# Antibody recognition of KhpA

The target was the RNA-binding protein KhpA from Sporolactobacillus.

Target sequence: MEELIKAIVFPLIDDHEHVQIEKQEEPDHVTYVLTVAKQDMGKVIGRHGSVAEAVRTVVSAVGSAKGLDVRFLIRE

Starting Fv, with heavy (HC) and light (LC) chains each numbered sequentially: VH: EVQLLESGGGLVQPGGSLRLSCAASGITDFGDYDMYWVRQAPGKGLEWIGSIHGGSSSNTYYADSAKGRFTISRDNSKNTLYLQMNSLRAEDTAVYYCARGLDPQTPAFDLWGQGTLVTVSS VL: DIQMTQSPSSLSASVGDRVTITCQASESYLDYFLAWYQQKPGKAPKLLIYRVDDLESGVPSRFSGSGSGTDFTLTISSLQPEDFATYYCQQGYYDGTVIVTFGGGTKVEIK

All structures and mutational effects were inferred from computational predictions, not measured.

## Step 1. LC D53K and Y94W

LC D53K reversed a charge in CDR-L2, and LC Y94W enlarged an aromatic ring in CDR-L3. The starting design, the first baseline, had no reliable pose from which to read contacts. The predicted effect on binding was a probable wash. The variant was no easier to place, and the baseline stood.

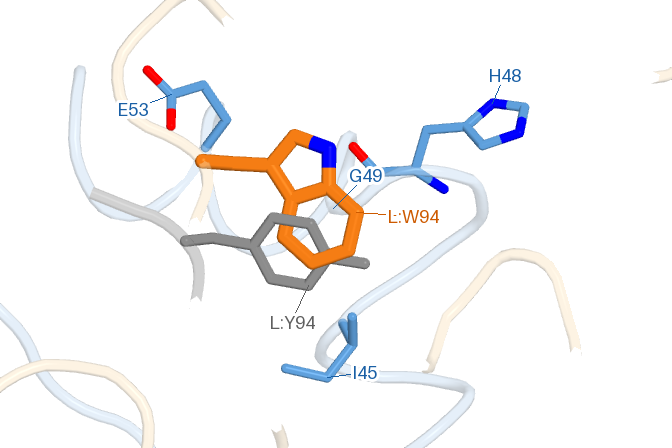
LC Y94W with target I45, H48, G49 and E53; close-ups show the old side chain in gray, the new in orange and the target in blue. In every panel, a dashed line is a polar contact in that particular model; the discussion ignores those that don't recur across predictions.

## Step 2. HC D34Y and LC R51D

HC D34Y put a ring in place of a CDR-H1 carboxylate, and LC R51D reversed a CDR-L2 charge. Neither old residue had an assignable partner. With these in place, the target was predicted to be engaged worse than by the baseline. No dependable pose emerged to explain the decline, and both were dropped.

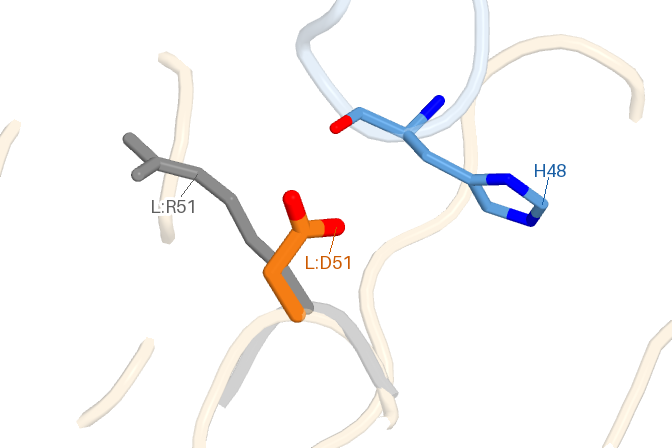
LC R51D with target H48, the old binder laid onto the new pose.

## Step 3. HC P104G and Q105D, LC Y29V and V98L

HC P104G and Q105D added flexibility and negative charge to CDR-H3, while LC Y29V and V98L resized side chains in CDR-L1 and CDR-L3. The original contacts were unknown. The variant looked like neither a better nor a worse binder in prediction. Its placement remained uncertain, and nothing was kept.

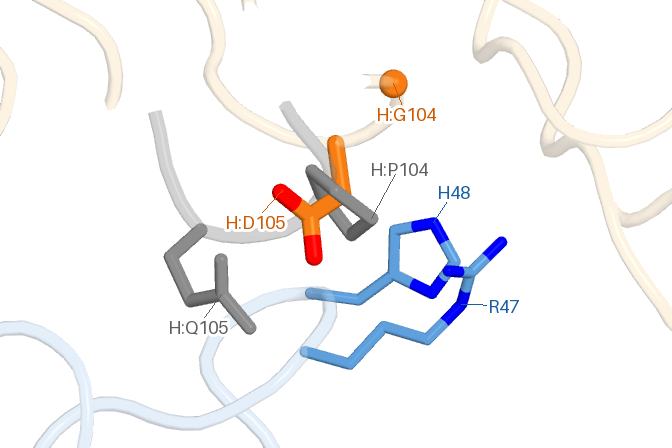
HC Q105D and P104G with target R47 and H48, the old binder laid onto the new pose.

## Step 4. HC Q105Y and LC D54Q

HC Q105Y brought a ring into CDR-H3, and LC D54Q removed a CDR-L2 charge, again at positions without established contacts. The computed verdict was a probable wash. The Fv still lacked a settled orientation, and the starting design remained the baseline.

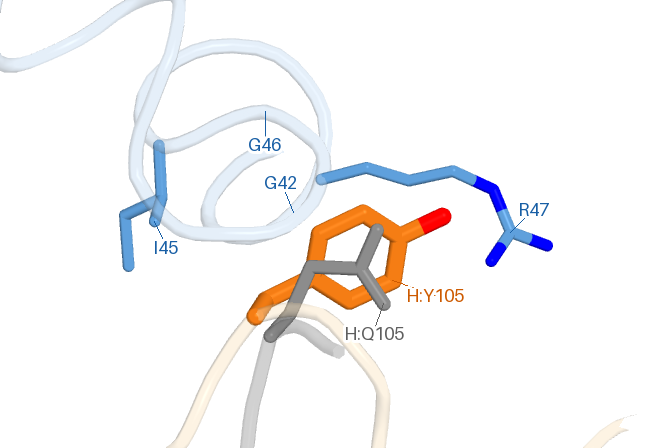
HC Q105Y with target G42, I45, G46 and R47.

## Step 5. HC H53W and P107L, LC D31E and D54Q

HC H53W enlarged a CDR-H2 ring, and HC P107L replaced a CDR-H3 proline. LC D31E lengthened a CDR-L1 acid, and LC D54Q was tried again. None of the old residues had a known partner. With these in place, the target was modelled as better engaged, and all were carried forward.

A credible pose now appeared. HC W53 lay against target H48, while LC E31 rested on target L73 and formed a salt bridge with R75. LC Q54 grazed target E76, and HC L107 made no consistent contact. A broader ring and a longer-reaching acid may have anchored the Fv, but no mutation could be credited alone.

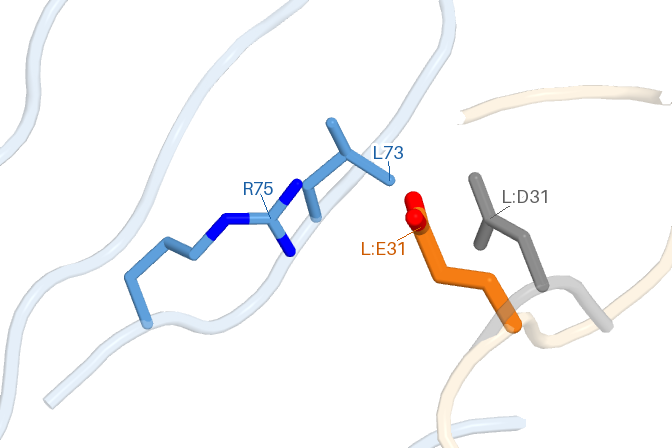
LC D31E with target L73 and R75, the old binder laid onto the new pose.

## Step 6. LC D53K and Y94W

The pair from step 1 returned on the new baseline, where LC D53 had no lasting contact and LC Y94 leaned on target H48. The variant looked like a better binder in prediction and became the baseline.

LC K53 donated a hydrogen bond to the backbone of target E76, and LC W94 covered both H48 and G49. LC Q54 gained packing and a hydrogen bond with target K38, although HC Q105 lost target I45 and LC L30 lost target A52 and E53. Lysine plausibly suited the acidic surroundings of E76, and indole the surface left open by a glycine. The contrast with step 1 suggested that these benefits needed an established pose.

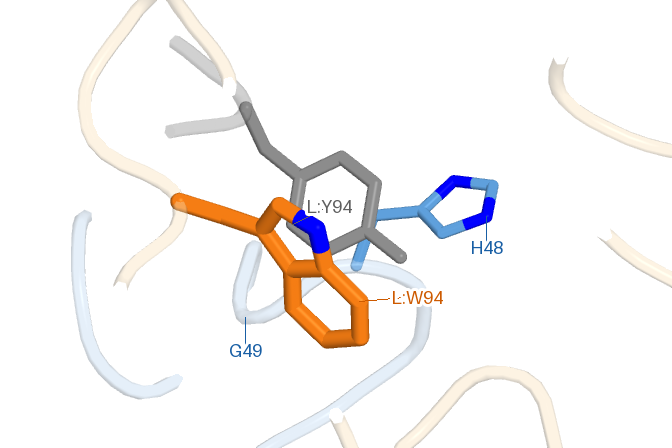
LC Y94W with target H48 and G49.

## Step 7. HC W53K and P104L

HC W53K replaced the ring against target H48. HC P104L replaced a proline that lay along target R47 and formed a main-chain hydrogen bond with H48. The computed result was a probable impairment, and a large one, so both were rejected. The pose became unreliable. Lysine may have been unwelcome near this basic target loop, or leucine may have loosened the backbone that paired with it.

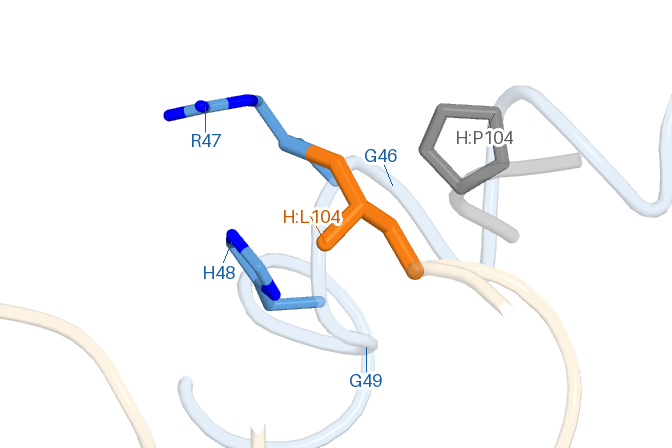
HC P104L with target G46, R47, H48 and G49.

## Step 8. HC P104V, LC Y32H, R51F and D95P

HC P104V altered the same proline. LC Y32H shrank a ring touching target I45 and I74, and LC R51F removed an arginine that contacted target M41 and paired with E76. LC D95P removed an acid paired with target R56 but close to E53. With these in place, predicted engagement was far worse, and the baseline stood. No trustworthy pose survived. Lost salt bridges and altered loop shapes were plausible but inseparable causes.

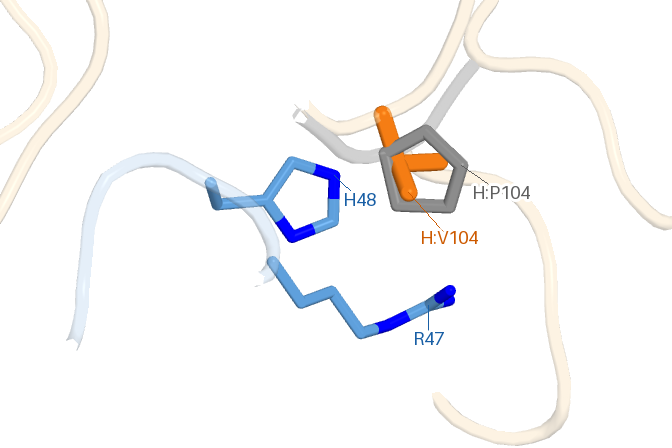
HC P104V with target R47 and H48.

## Step 9. HC G54Q and LC Y29R

HC G54Q added a side chain to a CDR-H2 glycine that skimmed target R47, and LC Y29R replaced a tyrosine that brushed target L73. The variant looked like a far worse binder in prediction and was discarded. Such faint contacts did not explain the loss of a defined pose. The loop may have needed glycine's flexibility, or arginine may have suited the basic target poorly.

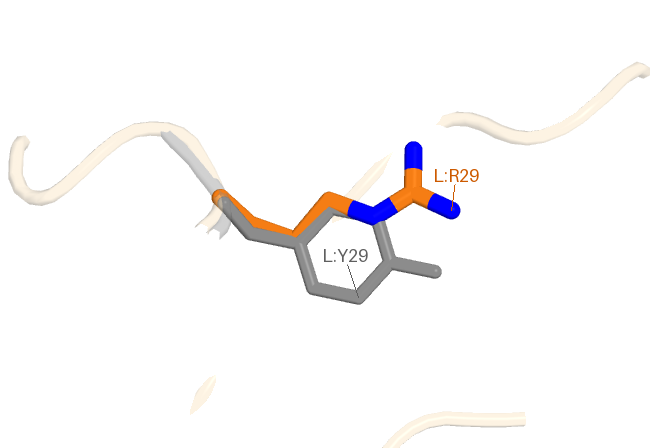
LC Y29R, the variant laid onto the earlier pose, with no target residue close enough to draw.

## Step 10. HC D34L and G55Q

HC D34L removed a carboxylate that touched and hydrogen-bonded to target H48, and HC G55Q replaced another glycine at the edge of target R47. The prediction was a probable severe impairment, and neither was kept. The variant could not be placed reliably. Leucine's side chain cannot hydrogen-bond to histidine, a likely cost, though glutamine may also have strained CDR-H2.

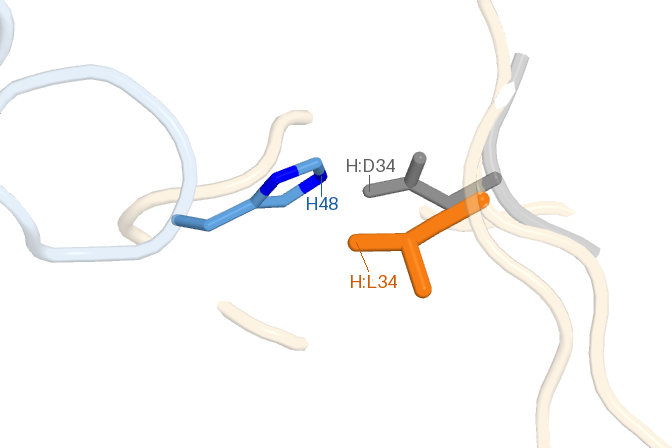
HC D34L with target H48, the variant laid onto the earlier pose.

## Step 11. LC F33N and E56Q

LC F33N replaced a CDR-L1 ring resting on target I45, and LC E56Q neutralized a CDR-L2 acid with no regular partner. With these in place, the target was predicted to be better engaged, and the variant became the baseline.

Neither new residue held a contact. However, HC Q105 regained target I45, and LC K53 settled against target E76. The benefit was probably indirect: the smaller residue may have let the loops fit more closely, or the lost charge may have eased the approach to E76.

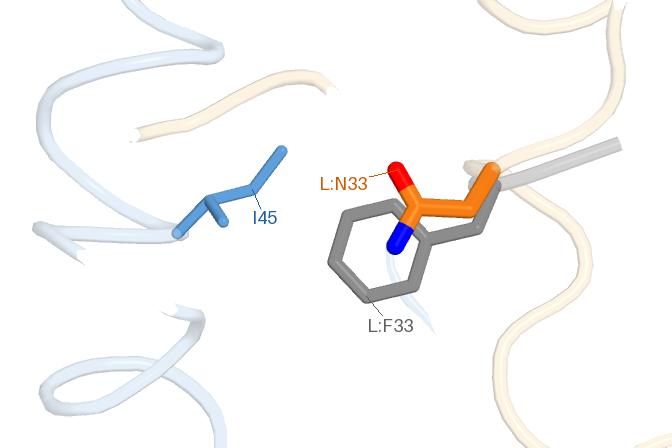
LC F33N with target I45.

## Step 12. HC Q105D and LC W94Y

HC Q105D shortened a side chain spanning target G42, I45 and G46, and LC W94Y restored the smaller ring over target H48 and G49. The variant looked like a far worse binder in prediction and was set aside.

LC Y94 kept the same partners, while HC D105 retained target G42 and I45 but lost G46. Burying a charge against this nonpolar patch was probably costly, and tyrosine may have covered its site less fully.

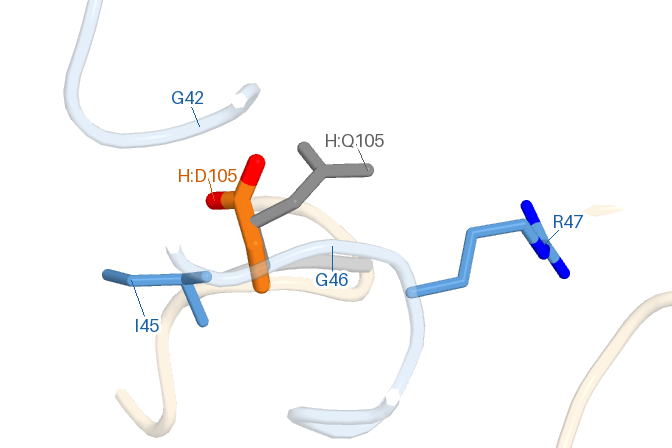
HC Q105D with target G42, I45, G46 and R47.

## Step 13. HC W53T and LC W94Y

HC W53T and LC W94Y reduced both tryptophans bordering target H48, the latter also touching G49. The modelled effect was a probable impairment, again large, and the baseline stood. No convincing pose remained. As in step 7, this accompanied loss of HC W53, suggesting that its ring mattered, although it was never replaced alone.

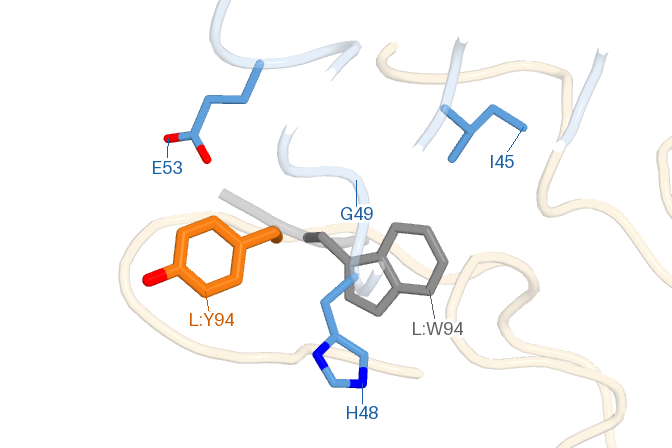
LC W94Y with target I45, H48, G49 and E53, the variant laid onto the earlier pose.

## Step 14. LC Y32I and W94L

LC Y32I and W94L exchanged rings for aliphatic side chains. LC Y32 now touched target M41 and I45, and LC W94 covered H48 and G49. With these in place, computed engagement was far worse, and both were rejected.

LC I32 contacted target I45 and I74 but not M41, and LC L94 held only H48. LC D95 met target G49 and left the vicinity of E53, without rescuing the variant. Hydrophobicity alone seemed a poor substitute for broad, flat rings.

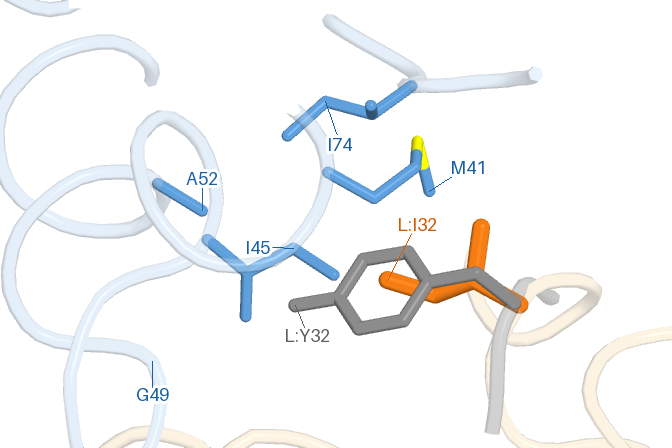
LC Y32I with target M41, I45, G49, A52 and I74.

## Step 15. HC D34E and LC K53H

HC D34E lengthened the acid hydrogen-bonded to target H48. LC K53H replaced the lysine that lay against target E76 and bonded to its backbone. The variant looked like a far worse binder in prediction and was not retained. Its orientation became uncertain. Glutamate may have overshot a closely fitted hydrogen bond, while histidine lacked lysine's reach and dependable charge.

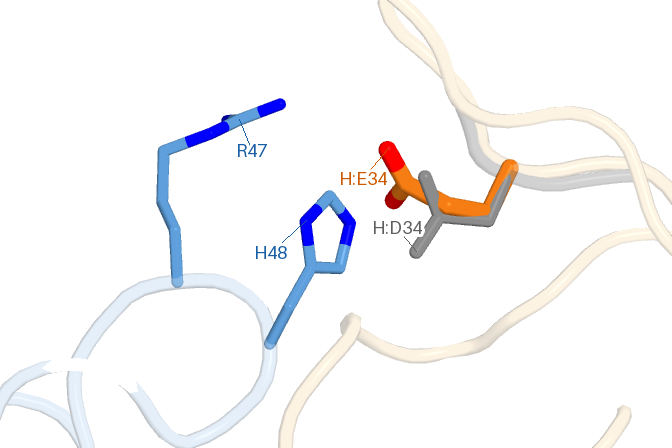
HC D34E with target R47 and H48, the variant laid onto the earlier pose.

## Step 16. LC Q54D and W94Y

LC Q54D replaced an amide that touched and hydrogen-bonded to target K38 and E76, and LC W94Y again reduced the ring over H48 and G49. The prediction was a probable impairment, leaving the baseline unchanged.

LC D54 still touched target K38, but lost the hydrogen bonds and brought a negative charge near E76. LC Y94 kept its partners. An amide, able to donate and accept hydrogen bonds, probably suited these oppositely charged neighbors better, though the smaller ring may have shared the blame.

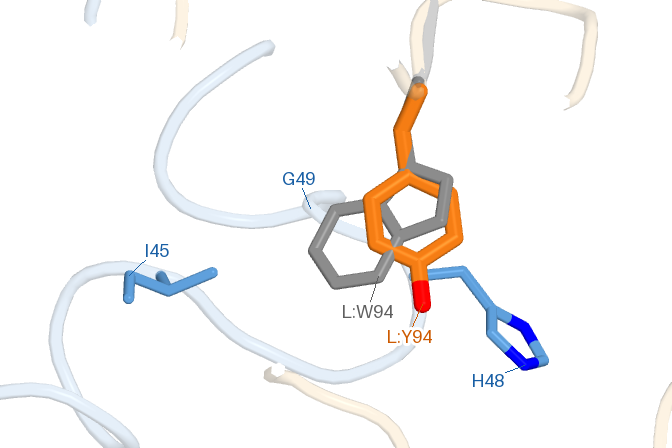
LC W94Y with target I45, H48 and G49.

## Step 17. LC Y29L and D95N

LC Y29L replaced the tyrosine brushing target L73, and LC D95N neutralized an acid close to target E53. With these in place, the target was predicted to be better engaged, and both were kept.

LC L29 still only grazed target L73. LC N95 lightly touched target E53 and R56, and LC L30 gained contact with R56. Relief of repulsion was a likely reason, although the mutations were not tested separately.

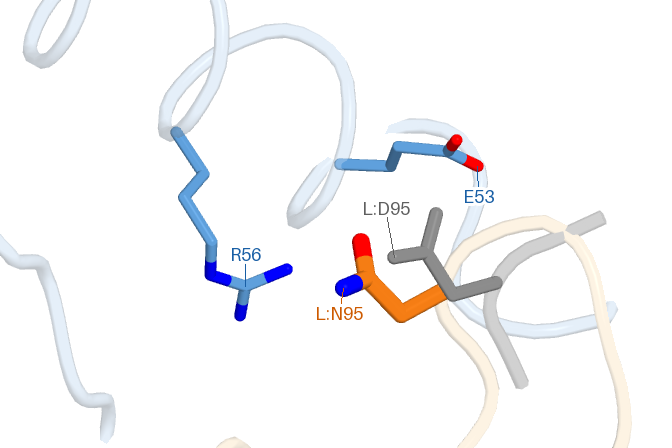
LC D95N with target E53 and R56.

## What the predictions favor

The step 17 design was the best overall, predicted to bind far better than the start and with a confidently modelled interface.

Final sequence: VH: EVQLLESGGGLVQPGGSLRLSCAASGITDFGDYDMYWVRQAPGKGLEWIGSIWGGSSSNTYYADSAKGRFTISRDNSKNTLYLQMNSLRAEDTAVYYCARGLDPQTLAFDLWGQGTLVTVSS VL: DIQMTQSPSSLSASVGDRVTITCQASESLLEYNLAWYQQKPGKAPKLLIYRVKQLQSGVPSRFSGSGSGTDFTLTISSLQPEDFATYYCQQGYWNGTVIVTFGGGTKVEIK

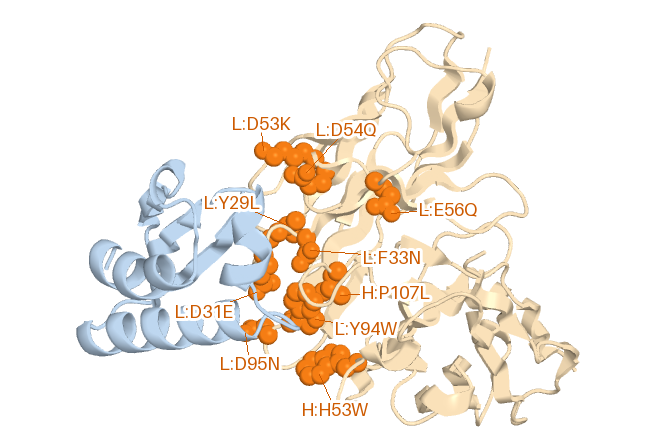
The final complex, with the target pale blue, the binder pale orange and side chains differing from the start as orange spheres.

At the target's G46–G49 loop, the predictions favored enclosing H48 with a short hydrogen-bonding acid, HC D34, and large aromatics, HC W53 and LC W94. The latter also covered target I45 and G49. HC P104 lay along target R47 and paired with the H48 backbone, while neutral HC Q105 spanned target G42, I45 and G46.

Elsewhere, the models favored complementary charge and backbone pairing. LC E31 ended against target I45 and A52, its salt bridge now with R56. LC L30 touched R56 and bonded to the backbone of target I74, and aromatic LC Y32 ended against target R75. Target E76 was met by basic LC R51, which also touched M41, and by LC K53, with the amide of LC Q54 linking E76 and K38.

The predictions argued against acids near target E53, E76 or the G42–G46 patch, against shrinking the tryptophans or LC Y32, and against replacing HC D34, HC P104 or the glycines at HC 54 and 55. Because mutations always came in groups, each preference remained an inference.